The target is a flavin-nucleotide-binding protein from Pseudonocardiaceae, or possibly one domain of it.

Target sequence: MTPTIEIQNITEAECLGLMRSQPVGRLVFTENALPAIRPVNYLLDGRDIIVRASQETWISRLDGSVIAFEVDQIDPRSHTGWSVVVLGKAEFVTDIDQLVRLSDPNHRPWAPGRHDRCMRLRAAEITGRRLALAG

The site lies almost entirely on β-strands. Its nonpolar residues include Val28, Leu34, Pro35, Ile37, Val66, Ala68, Val85 and Leu87, and its charged residues are Arg26, Glu70, Asp72, Glu125 and Arg129. The binder, an 85-residue miniprotein, meets this surface with its first and second helices and with Tyr70 of its fourth.

Starting design: GEKEKELKKFYDFAAIVLGLLINGASLEKPELEKFFFLFFPGKKEKASEYVKIVKEAFKKLDKKNPEKSYEAAKKEFEKEIKEKN

Modelled complex:
């Protein structure tokens, strides 16, 4: 008997929990009228995605745009695991009080500087799927 | 003009969907319509029509050569806009 893969939608709460286990995801956006996919380190602030890119100029060009973020953990042998997609508007974070809050010592890759550039993806839709072996 | 802005919104919508599909996401009509609403909040009545263009164009997506499917989606949308003028 050959096992099959079932795809199950999962709740937003489960999506957020799964995302905390994976420190790297991928931003999906448009560049020169083509899709662009870039891996990024990220943090969660509530249901929003925070991406630091203090040396990256492309982040500022996303301000006001609708973009996507994807993160997953899929076993390449069994093809089981999970995938989460976040869709929403990107906004450039410049408020010093927010930048200080986001530089919590528990988020070590986050080095606070004067007016460091980062992007907040304001989540409008969070969808997730599990790929599991059927019983 | 306004048509050019609508074309750019559709191009962005289609590009984002294409990028997600290339990355391995599974997107069905309900998810695509939710994504459409973010790009076109004032045109919710057009969701089924515009989502159909994207679904048909990406039905046989070749992830190694995605440009063909993307161009097909753009051309079909451009025809749709012209016919409504």
């Amino acid at each position: 008997m050959t096992p099959t893969i079932e795809i199950q939608n999962i709740t937003e709460a489960e999506c957020l929990g799964l995302m905390r286990s994976q420190p790297v995801g991928r931003l999906v956006f448009t560049e020169n009228a083509l899709p662009a996919i870039r891996p990024v380190n990220y943090l969660l602030d509530g249901r929003d995605i925070i991406v630091r890119a203090s040396q990256e100029t492309w982040i500022s060009r996303l301000d006001g745009s609708v973009i996507a973020f994807e993160v997953d953990q899929i076993d390449p042998r069994s093809h089981t695991g999970w995938s989460v997609v976040v869709l929403g508007k990107a906004e450039f974070v410049t408020d010093i009080d927010q930048l200080v809050r986001l530089s919590d010592p528990n988020h070590r890759p986050w080095a606070p500087g004067r007016h460091d550039r980062c992007m907040r993806l304001r989540a409008a839709e969070i969808t997730g799927r599990r790929l599991a072996l059927a019983g | 003009g306004e048509k050019e802005k609508e074309l750019k919104k559709f191009y962005d919508f289609a590009a984002i969907v294409l990028g997600l599909l290339i990355n391995g996401a599974s997107l069905e009509k309900p998810e695509l319509e939710k994504f459409f609403f973010l790009f076109f909040p004032g045109k919710k009545e057009k969701a089924s029509e515009y989502v159909k263009i994207v679904k048909e164009a990406f039905k046989k997506l070749d992830k190694k050569n995605p440009e063909k499917s993307y161009e097909a989606a753009k051309k079909e949308f451009e025809k749709e806009i012209k016919e409504k003028n």

All structures and binding outcomes described here come from computation, not from experimental measurement.

## Step 1: N23R

N23R is expected to enhance affinity. In the first helix, binder Asn23 hydrogen-bonds to target Arg26 and Glu70. Arginine instead forms salt bridges with target Glu70 and Asp72 while lying against Arg26 and Ile37. Pairing with the acids apparently outweighs the nearby positive charge of Arg26, and this variant becomes the current lead.

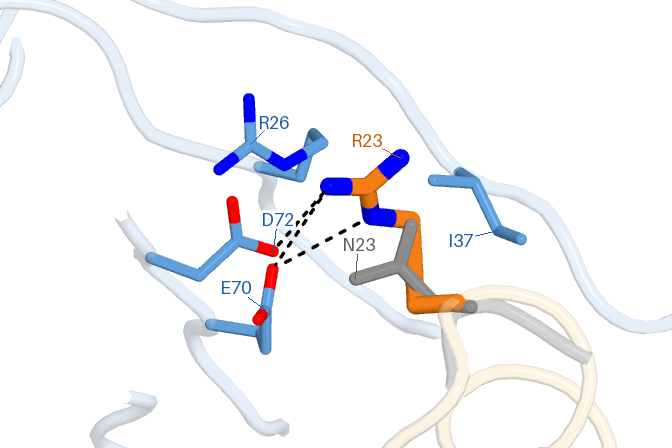
N23R beside target Arg26, Ile37, Glu70 and Asp72, with the old side chain gray, the new one orange and target residues blue. Throughout, dashed lines are the polar contacts of just the one model drawn; the text follows the consensus of the predictions, so the two can differ.

## Step 2: D12K/L20G

D12K/L20G is computed to be strongly unfavorable. In the current lead, binder Asp12 hydrogen-bonds to target Thr30, and Leu20 rests on target Val28, Ala68 and Val85. The variant cannot be placed reliably. Stripping the side chain from a hydrophobic contact is a plausible cause, although the two substitutions are not separated.

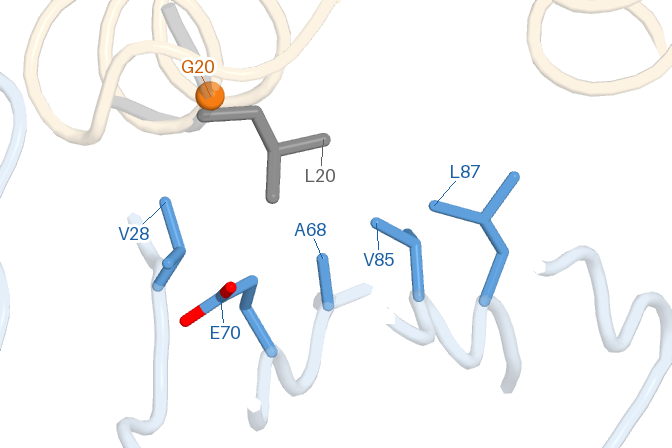
L20G, laid onto the earlier design's pose, near target Val28, Ala68 and Val85.

## Step 3: L61E

L61E leaves predicted affinity essentially unchanged. Neither leucine nor glutamate at this binder loop position keeps up any contact with the target. Some contacts shift elsewhere without net effect, and the substitution is not kept.

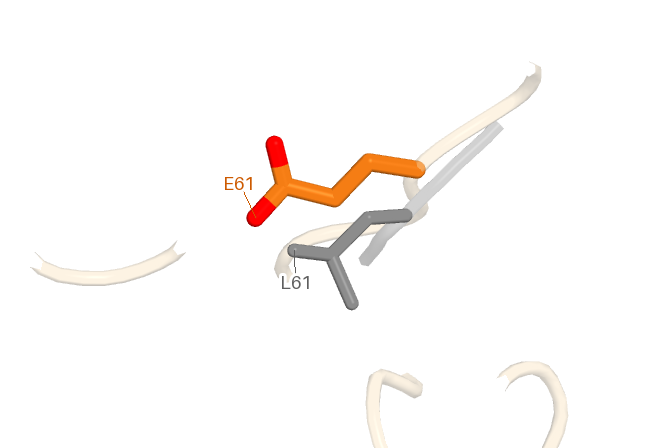
L61E, with no target residue close enough to be drawn.

## Step 4: K74L

The calculation disfavors K74L. Lysine and leucine alike only graze target Ala33 from the binder's fourth helix, so the contacts do not explain the decline.

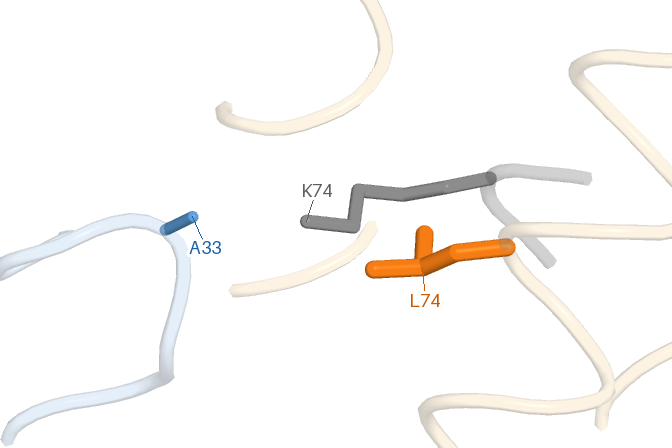
K74L near target Ala33.

## Step 5: Y70R

Y70R is expected to reduce affinity sharply. Binder Tyr70 lies against target Leu34 and Pro35, whereas arginine contacts only Ala33. Aromatic rings stack well on proline, and a flexible, charged chain is probably a poor replacement on this nonpolar patch.

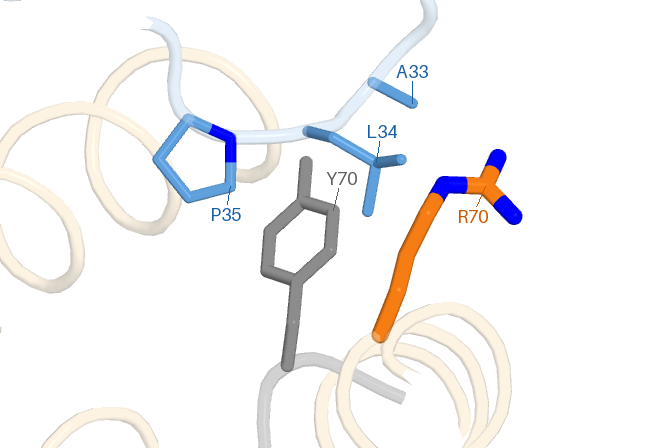
Y70R beside target Ala33, Leu34 and Pro35.

## Step 6: R23E/K34R

R23E/K34R is computed to be unfavorable. Binder Glu23 forms a salt bridge with target Arg26, but gives up those to Glu70 and Asp72 and puts a negative charge near Glu70. In the second helix, binder Arg34 adds a salt bridge to the contact lysine makes with target Glu125. The charge reversal at 23 is the likelier cost, though neither substitution is tested alone.

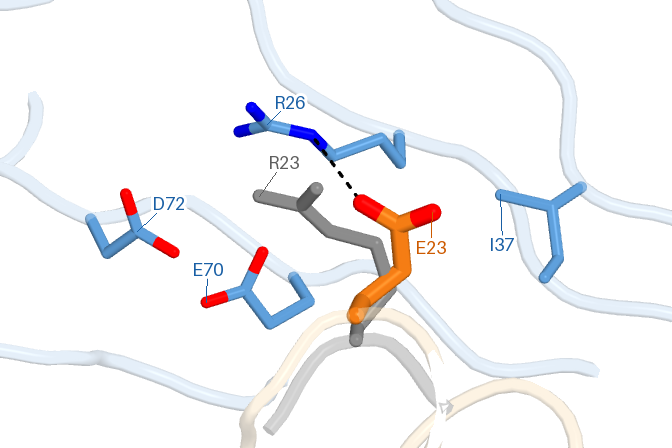
R23E beside target Arg26, Ile37, Glu70 and Asp72.

## Step 7: L20M

L20M is disfavored by the calculation. Methionine keeps leucine's contacts with target Val28 and Ala68 but exchanges Val85 for Leu87, and binder Ala15 loses touch with target Thr30. Both side chains are hydrophobic, which suggests that shape matters here.

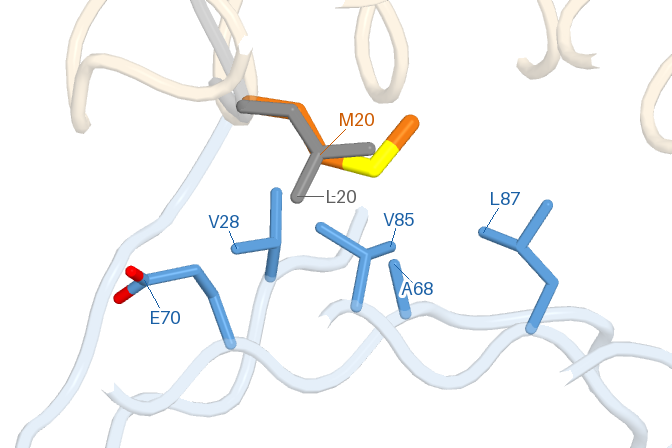
L20M among target Val28, Ala68, Val85 and Leu87.

## Step 8: D12E

D12E is computed to be roughly neutral. The hydrogen bond from binder Asp12 to target Thr30 gives way to a glancing contact, so that bond seems to contribute little. The current lead retains aspartate.

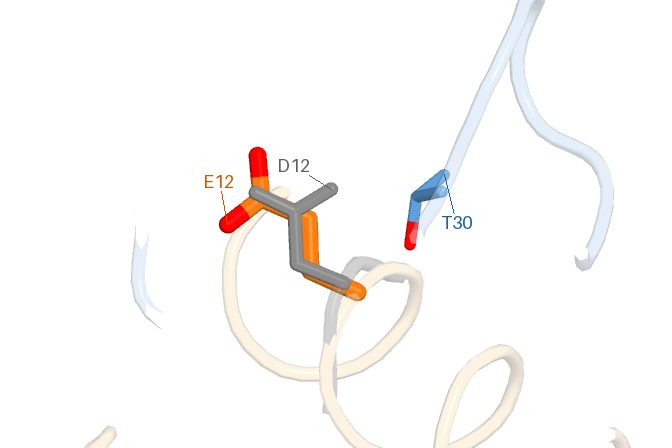
D12E next to target Thr30.

## Step 9: G19V

G19V is expected to reduce affinity. Binder Gly19 sits just off target Val28, Pro35 and Ile37, and valine presses against them. However, binder Ala15, Leu18 and Ile22 lose their contacts with target Thr30, Pro35 and Ile37, respectively. The added bulk may wedge the first helix away from a surface that glycine lets it approach closely.

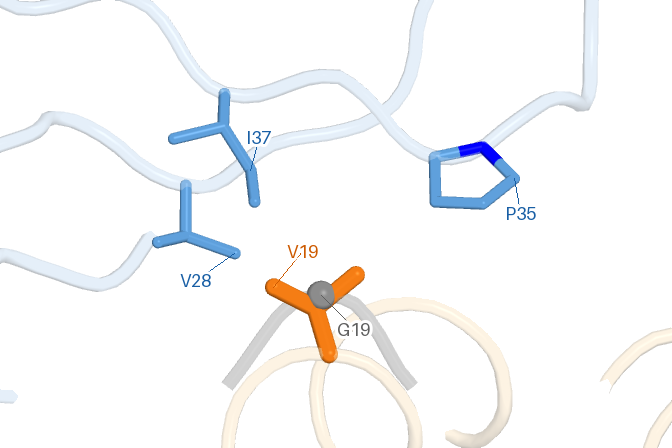
G19V facing target Val28, Pro35 and Ile37.

## Step 10: F35D

The calculation strongly disfavors F35D. Binder Phe35 rests on target Leu87, and with aspartate in its place no dependable binding arrangement emerges. Trading a large ring for a small charged group presumably removes hydrophobic contact and forces a carboxylate against a nonpolar surface.

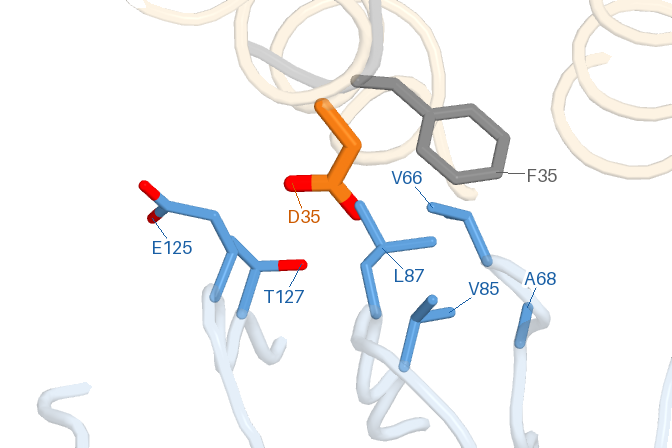
F35D, laid onto the earlier design's pose, near target Val66, Val85, Leu87 and Glu125.

## Step 11: D12E/L20F

D12E/L20F is computed to be highly unfavorable. The model finds no trustworthy placement, so nothing can be said of what replaces the binder's contacts with target Thr30, Val28, Ala68 and Val85. Because D12E alone is neutral, L20F is the probable cause, perhaps because its rigid ring does not fit the space leucine occupies.

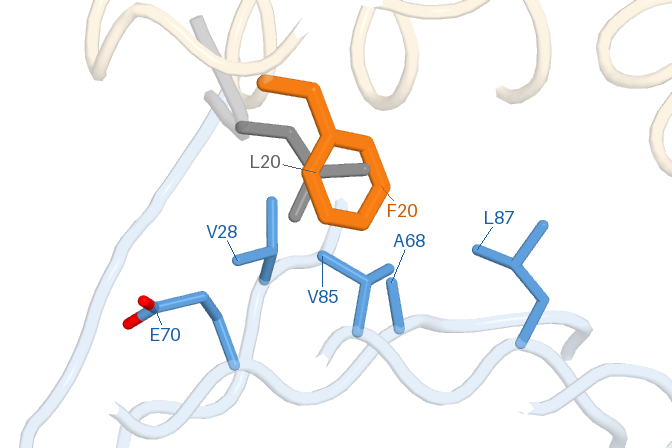
L20F among target Val28, Ala68, Val85 and Leu87.

## Step 12: R23K

R23K is expected to reduce affinity. Lysine stays against target Arg26 and Ile37 but loses the salt bridges to Glu70 and Asp72, while still sitting near the like charge of Arg26. Positive charge alone seems insufficient, and arginine's longer reach and broad guanidinium group may be what engages the acids.

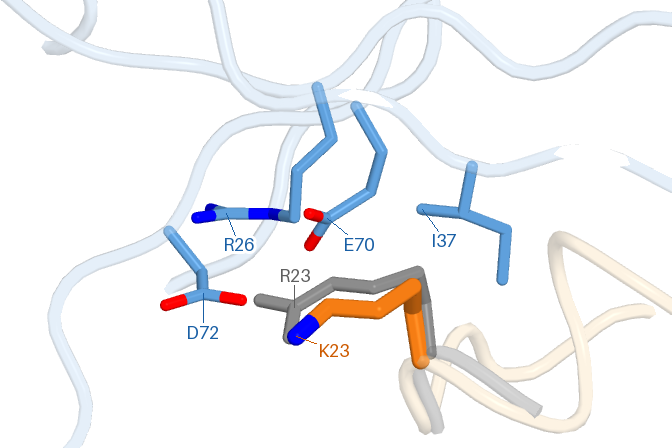
R23K beside target Arg26, Ile37, Glu70 and Asp72.

## Step 13: I16V

I16V is favored by the calculation. Binder Ile16 lies against target Val28, Phe29 and Ile67, whereas the smaller valine only brushes these and nearby Val66, Ala68 and Leu87. Lighter contact does not itself explain a gain, though it may let the helix settle more comfortably. I16V joins N23R in the current lead.

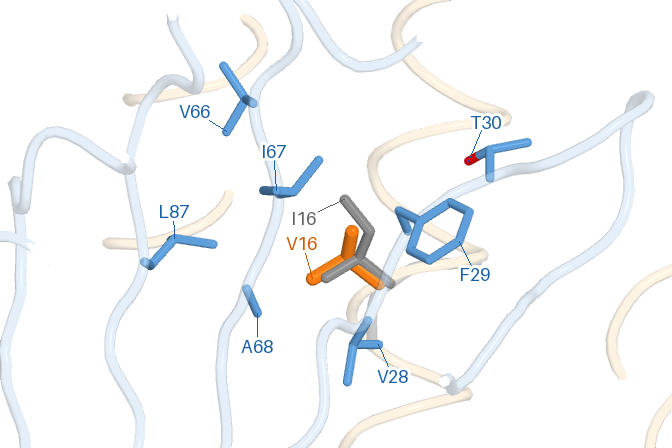
I16V near target Val28, Phe29, Ile67 and Ala68.

## Step 14: R23L/Y70H

The calculation disfavors R23L/Y70H. Binder Leu23 still touches target Arg26, Ile37 and Glu70 but cannot form salt bridges. At binder position 70, tyrosine's firm contact with target Pro35 becomes histidine's faint approach to Ala33, Leu34 and Pro35. Either loss, or both, could account for the outcome.

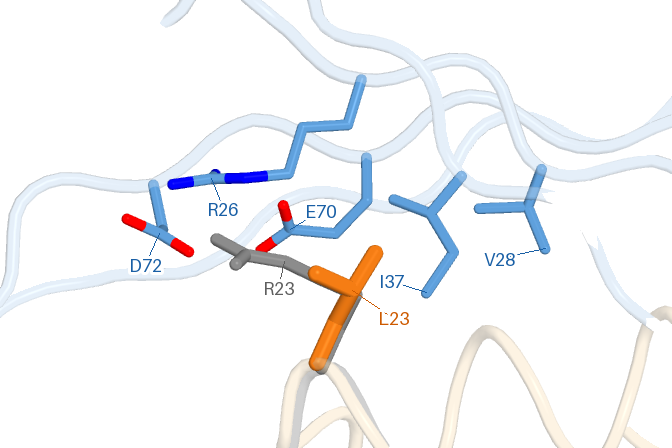
R23L beside target Arg26, Ile37, Glu70 and Asp72.

## Step 15: A25V/F35Y

A25V/F35Y is computed to be favorable. In a binder loop, Val25 reaches target Val85, where alanine has no lasting contact, and the backbone of binder Ser26 gains a hydrogen bond to target Arg129. Binder Tyr35 preserves the aromatic contact with target Leu87. The gain cannot be assigned to either substitution, and both enter the current lead.

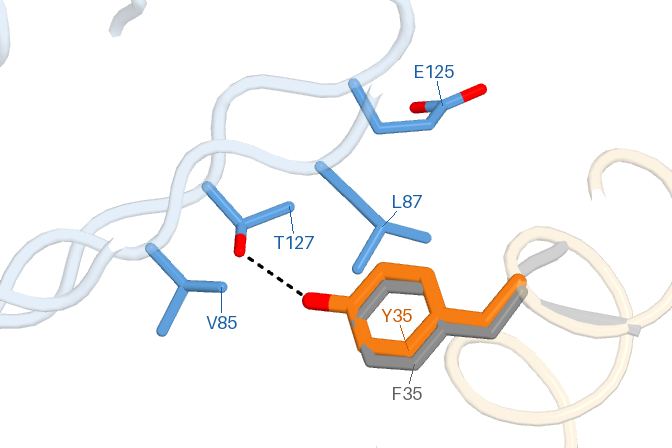
F35Y beside target Val85, Leu87, Glu125 and Thr127.

## Step 16: L20M

In this new background, L20M is again expected to reduce affinity. Binder Leu20 now contacts target Ala68, Glu70 and Val85, and methionine trades Ala68 for Val28. Binder Arg23 also slips off target Ile37. New contacts from binder Val16 to target Ala68 and from binder Lys74 to the target Ala33 backbone apparently do not compensate.

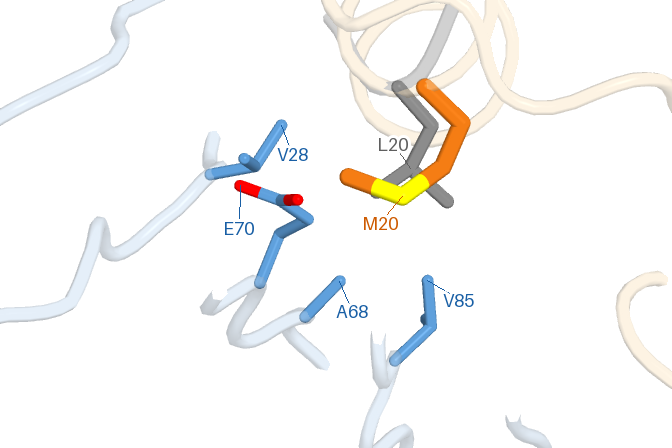
L20M among target Val28, Ala68, Glu70 and Val85.

## Step 17: L20I

L20I is strongly disfavored by the calculation. Of leucine's target partners, isoleucine keeps only Val85. Although binder Val16 gains target Ala68, binder Ala15, Arg23 and Val25 lose contact with target Thr30, Ile37 and Val85, respectively. The two side chains are isomers, so branching nearer the backbone probably disturbs how the helix sits.

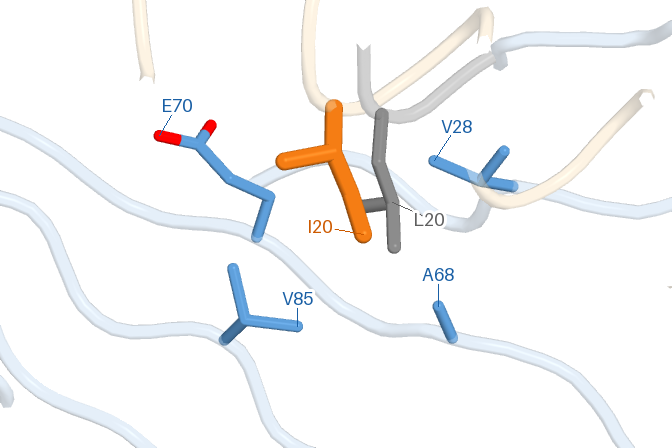
L20I among target Val28, Ala68, Glu70 and Val85.

## Step 18: R23K/K34Y

R23K/K34Y is expected to reduce affinity greatly. The current lead has binder Arg23 paired with target Glu70 and Asp72, and binder Lys34 against target Glu125, but the variant yields no reliable complex. R23K alone is less damaging in an earlier background, so K34Y may add to the cost, although it is never isolated.

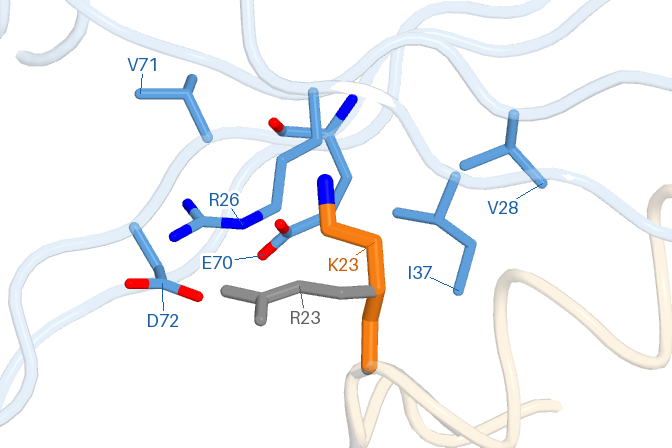
R23K, laid onto the earlier design's pose, near target Arg26, Ile37, Glu70 and Asp72.

## The resulting design and its interface

The best design overall comes from step 15 and carries I16V/N23R/A25V/F35Y. It is computed to be far more favorable than the starting design, and its interface is predicted with confidence.

Final design: GEKEKELKKFYDFAAVVLGLLIRGVSLEKPELEKYFFLFFPGKKEKASEYVKIVKEAFKKLDKKNPEKSYEAAKKEFEKEIKEKN

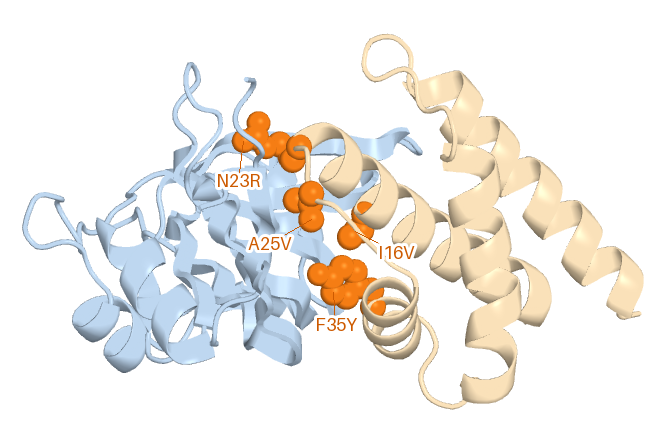
The final complex, with the target pale blue, the binder pale orange and side chains that differ from the start shown as orange spheres.

The predictions favor a binder whose first helix fits the strands closely. Position 20 calls for leucine against target Ala68 and Val85, and position 23 for arginine reaching target Glu70 and Asp72. Nearby, the smaller option is preferred, with glycine over valine at 19 and valine over isoleucine at 16.

Aromatic rings suit binder position 35, on target Leu87, and position 70, where tyrosine covers target Leu34 and Pro35. Tyr35 is favored jointly with Val25, which contacts target Val85. Binder Ala15, Leu18, Ile22, Leu38 and Phe39 supply further nonpolar contact and Lys34 meets target Glu125, but their individual importance is untested. Positions 12 and 61 tolerate glutamate.

The calculations argue against aspartate at binder position 35, arginine at 70, added bulk at 19 and, for unclear reasons, leucine at 74. Above all, they discourage replacing Leu20 or Arg23, where even chemically similar residues lower predicted affinity.